The target is a regulatory protein from Actinomycetota.

Target sequence: MRLPIETSNLTFIVVAPPQPVLDFDSKQPRVDANGQPIFTFGVVALGSEGADIINVKVSTEPKGLVLGGQVKVAGLVATTWAMGDRNGVSFRAERVEVLSGPATKAPVAA

Starting antibody Fv, numbered sequentially along each chain: VH: QITLKESGPTLVKPTQTLTLTCTVSGFSLTGHSVNWIRQPPGKALEWLGVIYAGGSTDYNAAFMSRLTITKDNSKNQVVLTMNNMDPVDTATYYCARGTQLDDIFSFQYWGQGTLVTVSS VL: DIQMTQSPSSLSASVGDRVTITCKASQDIESRLAWYQQKPGKAPKLLIYDADYRETGVPDRFSGSGYGTDFTFTISSLQPEDIATYFCQQGYELPFTFGQGTKLEIK

In silico complex, binder last:
């Protein structure tokens, strides 16, 4: 079942940088319906009721995702699946964007 | 490179038990499921069952009473046993592995298949 | 069990033609549909998974679409090597089930 996730009250923090999803045999990137390479990255989804670590797939390489960085995850969809005695949830997004945060004057470290 | 290869007898008499072995290479049976699928001549594919990475199984209810799937992880072998064969069980038998995406249940890798004829 | 019904059962077309094959599921299967090509004496080859994703190495003239119960497979410009039987398969629930196939021939 595909479950669109309301993200307006969620904060996403990067915990694993993006990696291409590769086909094991050919070593080529797996692609979406439009031929764009698929990437996976890890985030903590912080909400009012707790935090969850999720891996998110997105088409097109997200740039600027660094550990501990905050991102906006647009068009996030959870897909639940159950097959025999196995089950799980997978996550896909339309886009991910790096947030510069409330202050654009990051400290200049010496 | 991922390969699967079916082996076993090609001729079986009615009422006998069929035993087919799927030998796999390029992936571990401890990390992936293996499915058995057959195709009667000129007919649609029929899914028979699956053995999961952890060793549990699911079977198509139409075959469940006479079907067993087992494996030996160290030998890279998955074994199909089908009791009480009948001429209608004449088919090409395939072993197959799914894609690497957890929520996608399609068969990316297939063996070449082996034709099993059931006749007197 | 989920019944998969393909249309047409056979089809004859010319090189360069656009070919469309449909598959109907007897219940909502979301996007969990795959398309396969099978040439005589060979195992099926996965072309499309999850309704509209092309498998690695599959030419971009092959495409799929649909959600729920009605699905479409398209070859945008038929090539001589595309002579085969094409099957859909639902991956929504056990037992996995396949369409009866569409036999594609070149005029």

All the structures and binding outcomes described here are computed predictions, not measurements.

## Candidate 1: heavy D58T and F105M

Heavy Asp58, in CDR-H2, only grazes target Gly84 and Asp85, while heavy Phe105, in CDR-H3, rests against target Trp81 and Met83. With D58T and F105M, the binder is predicted to hold the target less tightly, so the starting sequence remains the working design. The variant cannot be placed reliably on the target. Losing an aromatic ring beside two hydrophobic side chains is a plausible cost, but either edit could be responsible.

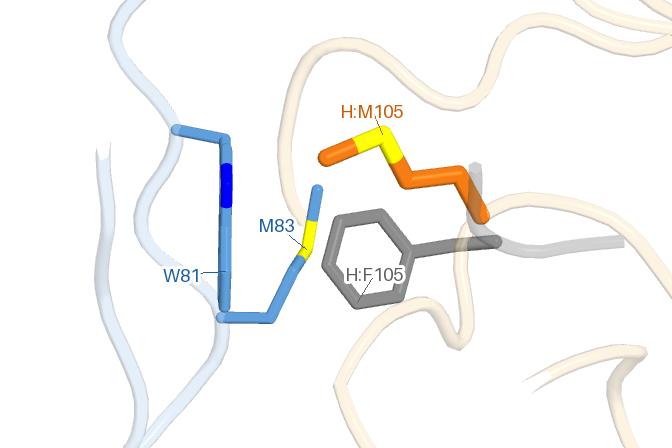
Heavy F105M beside target Trp81 and Met83, with the old side chain in gray, the new one in orange and target residues in blue. Each close-up shows one of several predicted models, with close polar atoms joined by dashes; the text goes by what most predictions agree on, which may be fewer bonds.

## Candidate 2: light T56D

Light Thr56, in CDR-L2, lies against target Asp23 and Gln28. The T56D variant is one to drop, with weaker predicted binding. Its contacts are uncertain, but a carboxylate here would sit near target Asp23, which already has light Glu55 close by. Charge repulsion is the likely problem.

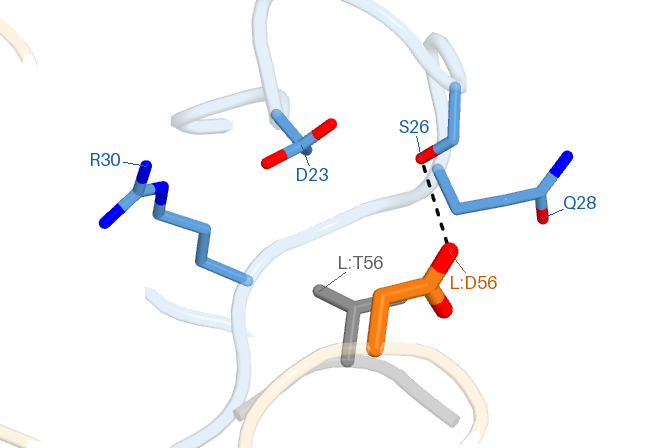
Light T56D with target Asp23, Ser26, Gln28 and Arg30.

## Candidate 3: light E30R

Light Glu30, in CDR-L1, leans on target Met1 and hydrogen-bonds to its backbone. Our calculations indicate that E30R disfavors complex formation, and the glutamate stays. There is no dependable model of the new complex, though reversing the charge probably sacrifices that bond and puts a positive group near target Arg2.

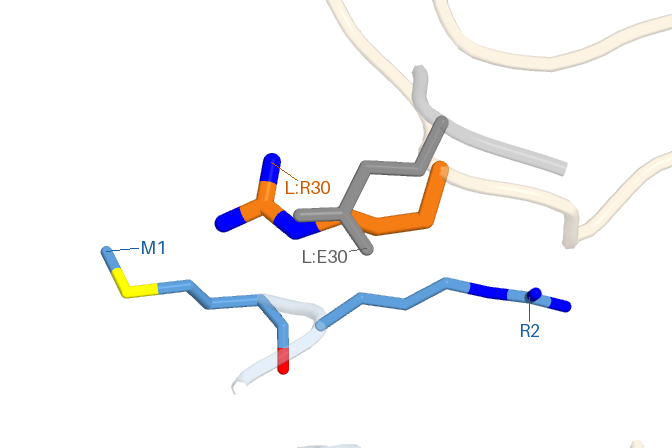
Light E30R beside target Met1 and Arg2.

## Candidate 4: heavy Y109T, light R32Q and Y49E

Heavy Tyr109 in CDR-H3 packs against target Asp25, light Arg32 in CDR-L1 hydrogen-bonds to the backbone of target Thr80, and light Tyr49 in the framework brushes target Arg30 and Val31. Of the working design and this triple variant, the better predicted binder is the working design. The variant's geometry is unresolved. It gives up two rings and a long hydrogen-bond donor at once, and we cannot tell which loss matters.

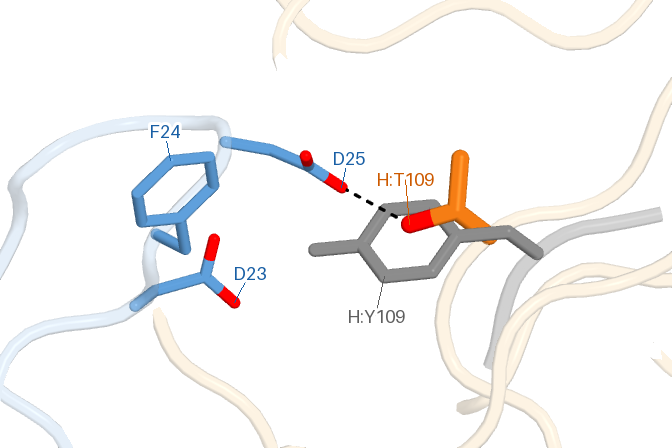
Heavy Y109T with target Asp23, Phe24 and Asp25.

## Candidate 5: light Y53D

Light Tyr53, in CDR-L2, lays its ring against target Asp32 and Ile38. With Y53D, the binder is expected to bind less tightly, so we keep the tyrosine. No trustworthy arrangement emerges, but aspartate seems a poor match for both neighbors: it offers the isoleucine little nonpolar surface and would repel the other aspartate.

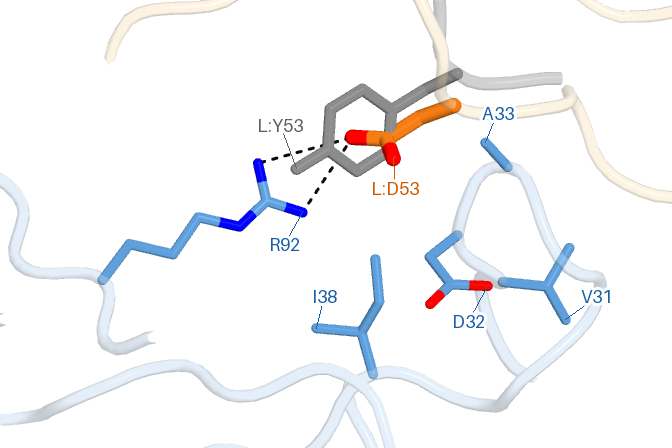
Light Y53D among target Val31, Asp32, Ala33, Ile38 and Arg92.

## Candidate 6: light R54F and Y92D

Both positions are peripheral. Light Arg54 in CDR-L2 skims target Val31, Ala33 and Gly35, and light Tyr92 in CDR-L3 just reaches target Ala82 and Met83. The variant is set aside, since it is computed to bind worse. Its placement is too uncertain to interpret, and the faint original contacts do not explain the loss.

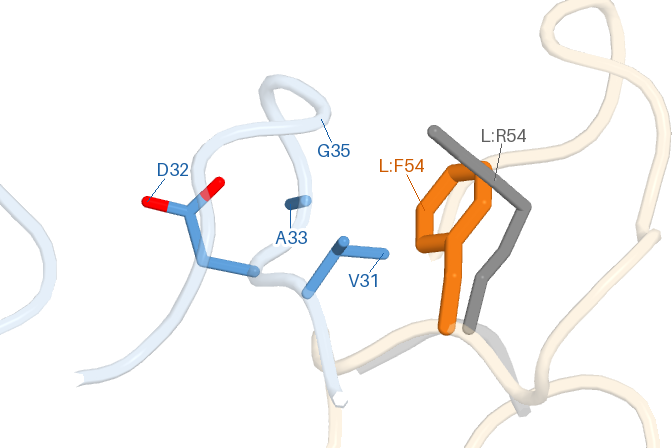
Light R54F with target Val31, Asp32, Ala33 and Gly35.

## Candidate 7: heavy T99I

Heavy Thr99, in CDR-H3, makes only glancing contact with target Arg30. Our calculations indicate that T99I favors complex formation, and it enters the working design.

The isoleucine packs against target Arg30, and light Tyr49 gains a hydrogen bond to the same arginine, although heavy Asp103 loses its packing against target Ser90. Isoleucine keeps threonine's branched shape while adding nonpolar surface. It probably supports the arginine's aliphatic stem and leaves the charged tip free for polar partners.

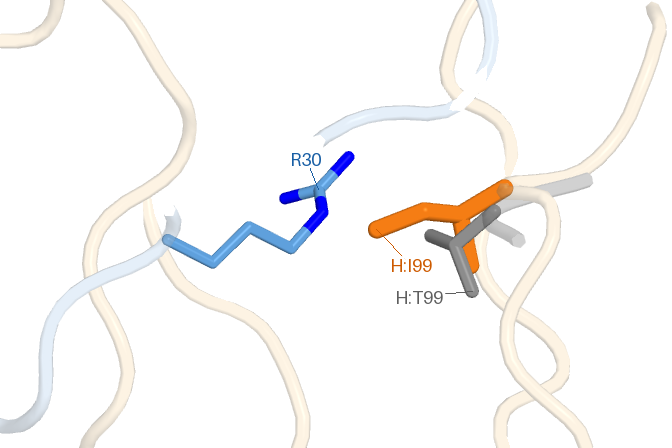
Heavy T99I beside target Arg30.

## Candidate 8: heavy D102V and F105I, light E55W

In CDR-H3, heavy Asp102 lightly touches target Trp81, and heavy Phe105 sits on target Trp81 and Met83. Light Glu55, in CDR-L2, forms a salt bridge with target Arg30 while lying near the like charge of target Asp23. Of the two designs, the working design is by far the better predicted binder. The variant yields no reliable structure. Removing both the phenyl ring and the salt bridge could account for so large a drop, though the edits cannot be separated.

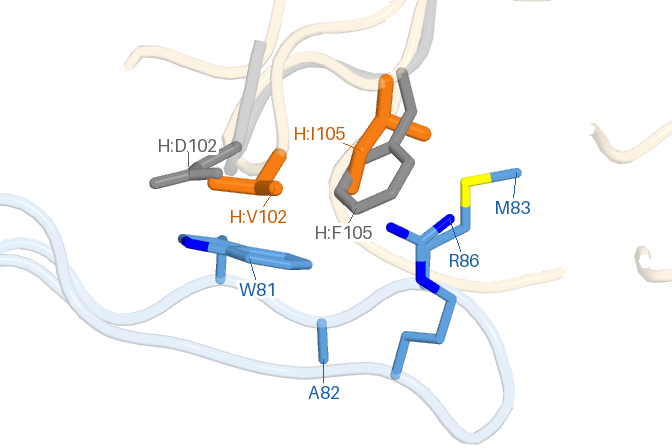
Heavy F105I and D102V with target Trp81, Ala82, Met83 and Arg86.

## Candidate 9: heavy F105W

This edit enlarges the ring that heavy Phe105 presents to target Trp81 and Met83. With F105W, the binder is predicted to bind less tightly, and phenylalanine stays. The tryptophan contacts the same two residues, and light Glu55 is no longer close to target Asp23, so the contacts offer no clear explanation. Taken with the less direct evidence from methionine and isoleucine, the result suggests a site suited to phenylalanine's size and shape.

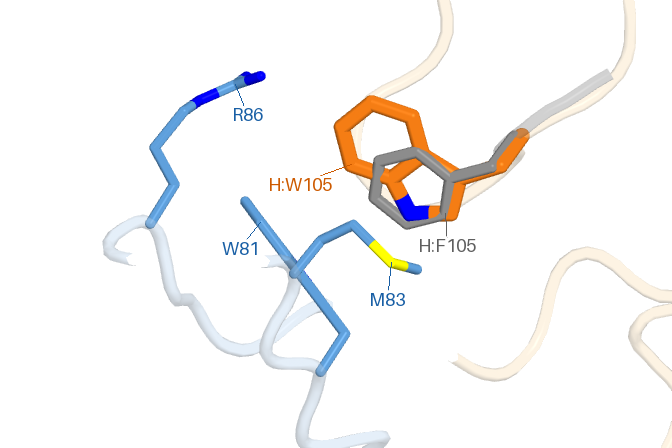
Heavy F105W with target Trp81, Met83 and Arg86.

## Candidate 10: heavy Y52W

Heavy Tyr52, in CDR-H2, lies against target Arg86. The Y52W variant is a keeper, with better predicted binding. The tryptophan retains the arginine contact and also reaches target Met83. Its broader ring probably covers more of this patch, enough to outweigh a hydrogen bond lost elsewhere between heavy Tyr109 and target Asp25.

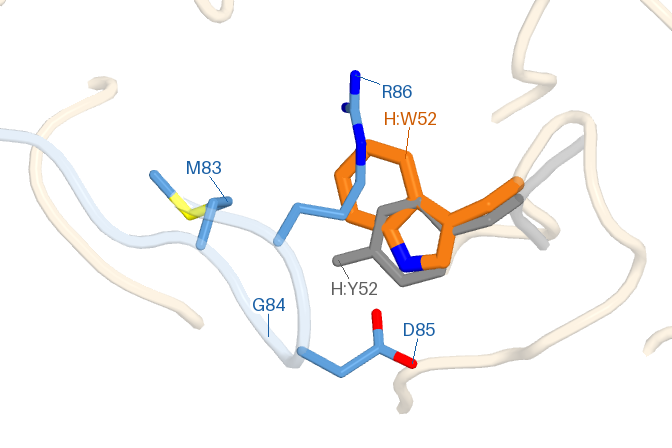
Heavy Y52W beside target Met83, Gly84, Asp85 and Arg86.

## Candidate 11: light R32V and L94F

In the current model, light Arg32 only grazes target Thr79 and Trp81, while light Leu94 in CDR-L3 packs against target Met83. Our calculations indicate that R32V with L94F disfavors complex formation, so neither is kept. The valine makes no consistent target contact, and the phenylalanine meets the same methionine as before. Lost reach or an awkward fit of the larger ring could each contribute.

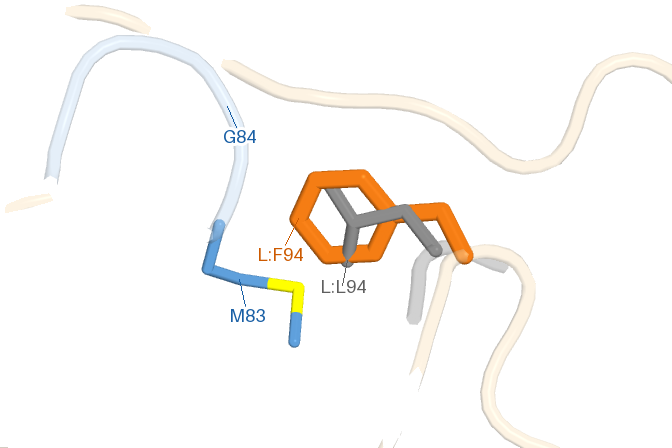
Light L94F beside target Met83 and Gly84.

## Candidate 12: heavy I99Y and Q108Y

Within CDR-H3, heavy Ile99 supports target Arg30 and heavy Gln108 hydrogen-bonds to target Asp23. Between this variant and the working design, the prediction favors the working design by a wide margin.

Heavy Tyr99 both packs against and hydrogen-bonds to target Arg30, but heavy Tyr108 scarcely reaches target Asp23. Heavy Ile2 gains contact with target Phe24, as does light Arg32 with target Thr80 and Trp81. Against that, heavy Arg97 loses its salt bridge to target Asp25, and heavy Gln100 and Leu101 lose their packing on target Phe24 and Arg30, respectively. The two bulky rings together may distort how CDR-H3 sits.

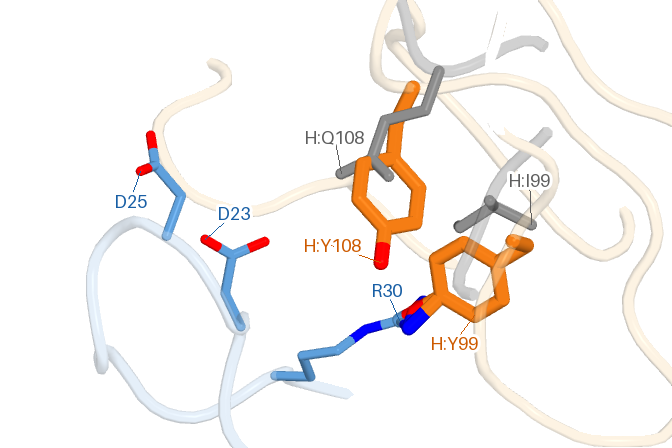
Heavy I99Y and Q108Y with target Asp23, Asp25 and Arg30.

## Candidate 13: heavy S56K and L101Y, light Y92I

Heavy Ser56 in CDR-H2 brushes target Asp85, heavy Leu101 in CDR-H3 rests on target Arg30, and light Tyr92 skims target Met83. With these three edits, the binder is modelled as binding less tightly, and none is carried forward.

The new contacts look attractive and do not explain the result. The lysine forms a salt bridge with target Asp85, the tyrosine spans target Val21, Arg30 and Lys57, and the isoleucine stays marginal near target Ala82 and Met83. In general, added contacts need not repay the cost of desolvating and ordering side chains.

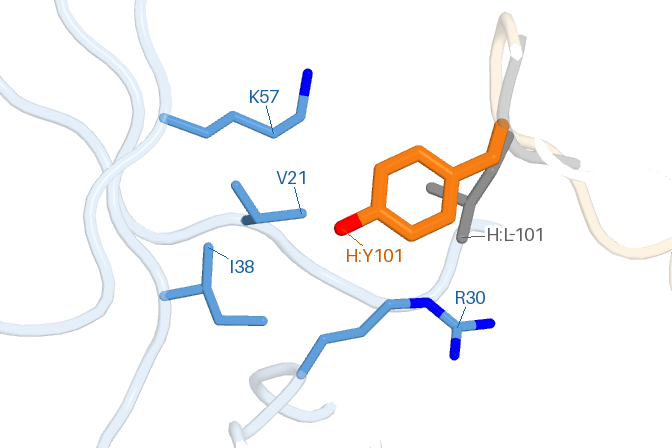
Heavy L101Y among target Val21, Arg30, Ile38 and Lys57.

## Candidate 14: light Y92W

Here light Tyr92, with its slight contact to target Met83, changes alone. The Y92W variant is dropped for weaker predicted binding. The tryptophan approaches target Met1, Ala82 and Met83 without settling against any of them. Candidates carrying aspartate or isoleucine here also lost ground, so tyrosine may help shape the binder's own loop, though the target contacts cannot establish that.

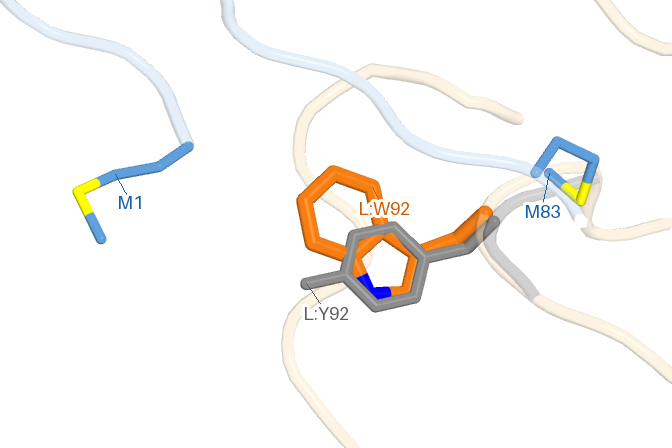
Light Y92W with target Met1 and Met83.

## Candidate 15: heavy S33D and Q100K

Heavy Ser33, in CDR-H1, has no persistent contact with the target, and heavy Gln100, in CDR-H3, lies against target Phe24. Our calculations indicate that S33D with Q100K favors complex formation, and both join the working design.

The aspartate forms a salt bridge with target Arg86, while the lysine preserves the packing against target Phe24, presumably through its methylene chain. The new charge pair is a plausible source of the gain, but neither edit is tested alone.

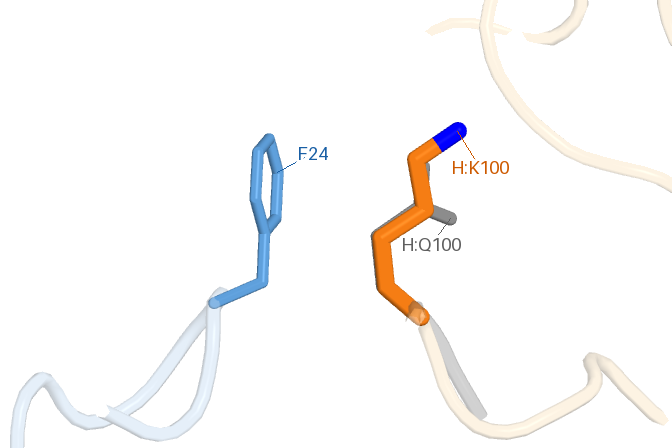
Heavy Q100K beside target Phe24.

## Candidate 16: heavy D103Y and Y109L, light D52E

Heavy Asp103, in CDR-H3, packs against target Trp81, hydrogen-bonds to target Ser90 and forms a salt bridge with target Arg92. Heavy Tyr109 rests on target Asp25, and light Asp52 in CDR-L2 on target Ala33. Of the two designs, the better predicted binder is the variant, and all three edits are carried forward.

Heavy Tyr103 trades the aspartate's polar interactions for packing across target Thr79, Trp81 and Ser90. Heavy Leu109 only grazes target Asp25, and light Glu52 stays against target Ala33. Hydrogen bonds appear from heavy Asp102 to target Ser90 and from light Arg32 to the backbone of target Thr80. Meanwhile, light Asp50 loses a salt bridge to target Arg92, and light Arg54 a hydrogen bond to the backbone of target Ala33. Better coverage of the target's strands may outweigh these losses, but the credit belongs to the set.

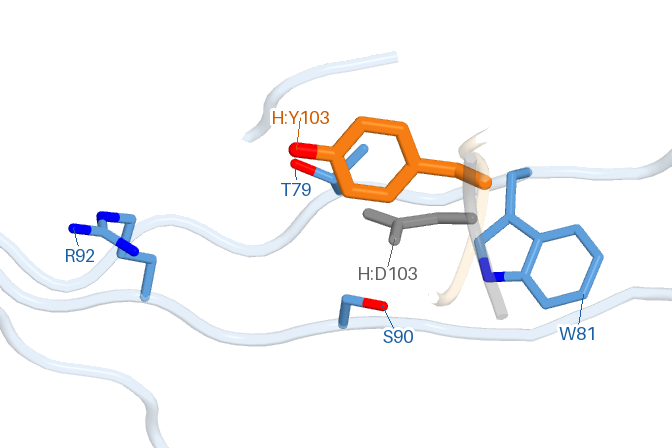
Heavy D103Y with target Thr79, Trp81, Ser90 and Arg92.

## Candidate 17: heavy W52R

Heavy Trp52 now lies against target Met83 and Gly84. With W52R, the binder is predicted to bind about as tightly, and the working design keeps tryptophan. The arginine forms a salt bridge with target Asp85 and packs against target Arg86, bringing two positive charges together. The new interactions probably just offset that repulsion and the lost ring contacts.

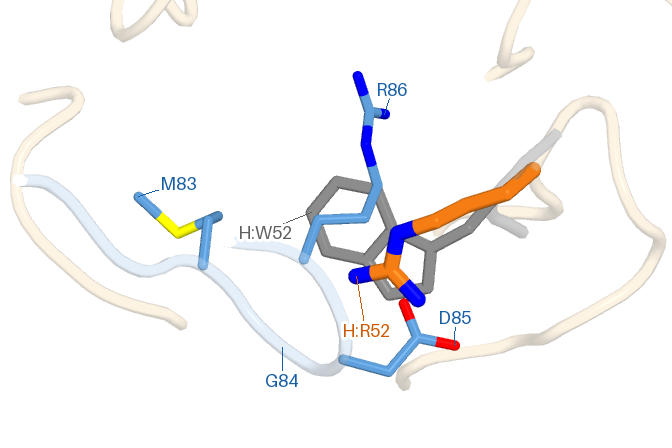
Heavy W52R beside target Met83, Gly84, Asp85 and Arg86.

## The resulting design

The best design is candidate 16, which is predicted to bind far better than the start and has a confidently modelled interface. It carries heavy S33D, Y52W, T99I, Q100K, D103Y and Y109L, together with light D52E.

Final sequence: VH: QITLKESGPTLVKPTQTLTLTCTVSGFSLTGHDVNWIRQPPGKALEWLGVIWAGGSTDYNAAFMSRLTITKDNSKNQVVLTMNNMDPVDTATYYCARGIKLDYIFSFQLWGQGTLVTVSS VL: DIQMTQSPSSLSASVGDRVTITCKASQDIESRLAWYQQKPGKAPKLLIYDAEYRETGVPDRFSGSGYGTDFTFTISSLQPEDIATYFCQQGYELPFTFGQGTKLEIK

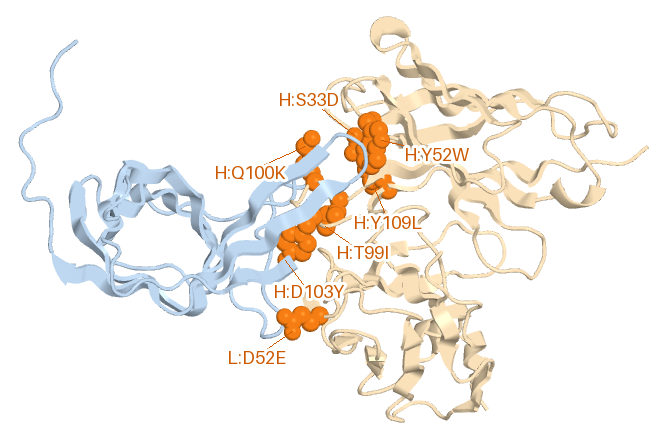
The whole final complex, with the target in pale blue, the binder in pale orange and side chains that differ from the start as orange spheres.

## What the target wants

The predictions favor well-fitted hydrophobic cover over target Trp81 and Met83. That means phenylalanine at heavy 105 and tryptophan over tyrosine at heavy 52, where arginine does about as well alongside heavy Asp33. Light Leu94 and Phe96 complete the cover. Tyrosine at heavy 103 and an aspartate at heavy 33 facing target Arg86 also belong to favored designs, though each arrived with other edits.

Around target Arg30, the favored arrangement combines aliphatic packing from heavy Ile99 and Leu101 with a hydrogen bond from light Tyr49 and a salt bridge from light Glu55. It also retains heavy Gln108 as a donor to target Asp23, heavy Arg97 opposite target Asp25, and light Tyr53 against target Asp32 and Ile38.

The predictions argue against aspartate at light 53 or 56, near the target's own acids, and against arginine in place of light Glu30 at the target's N terminus. They also disfavor extra bulk in the form of tryptophan at heavy 105 or light 92, or paired tyrosines at heavy 99 and 108.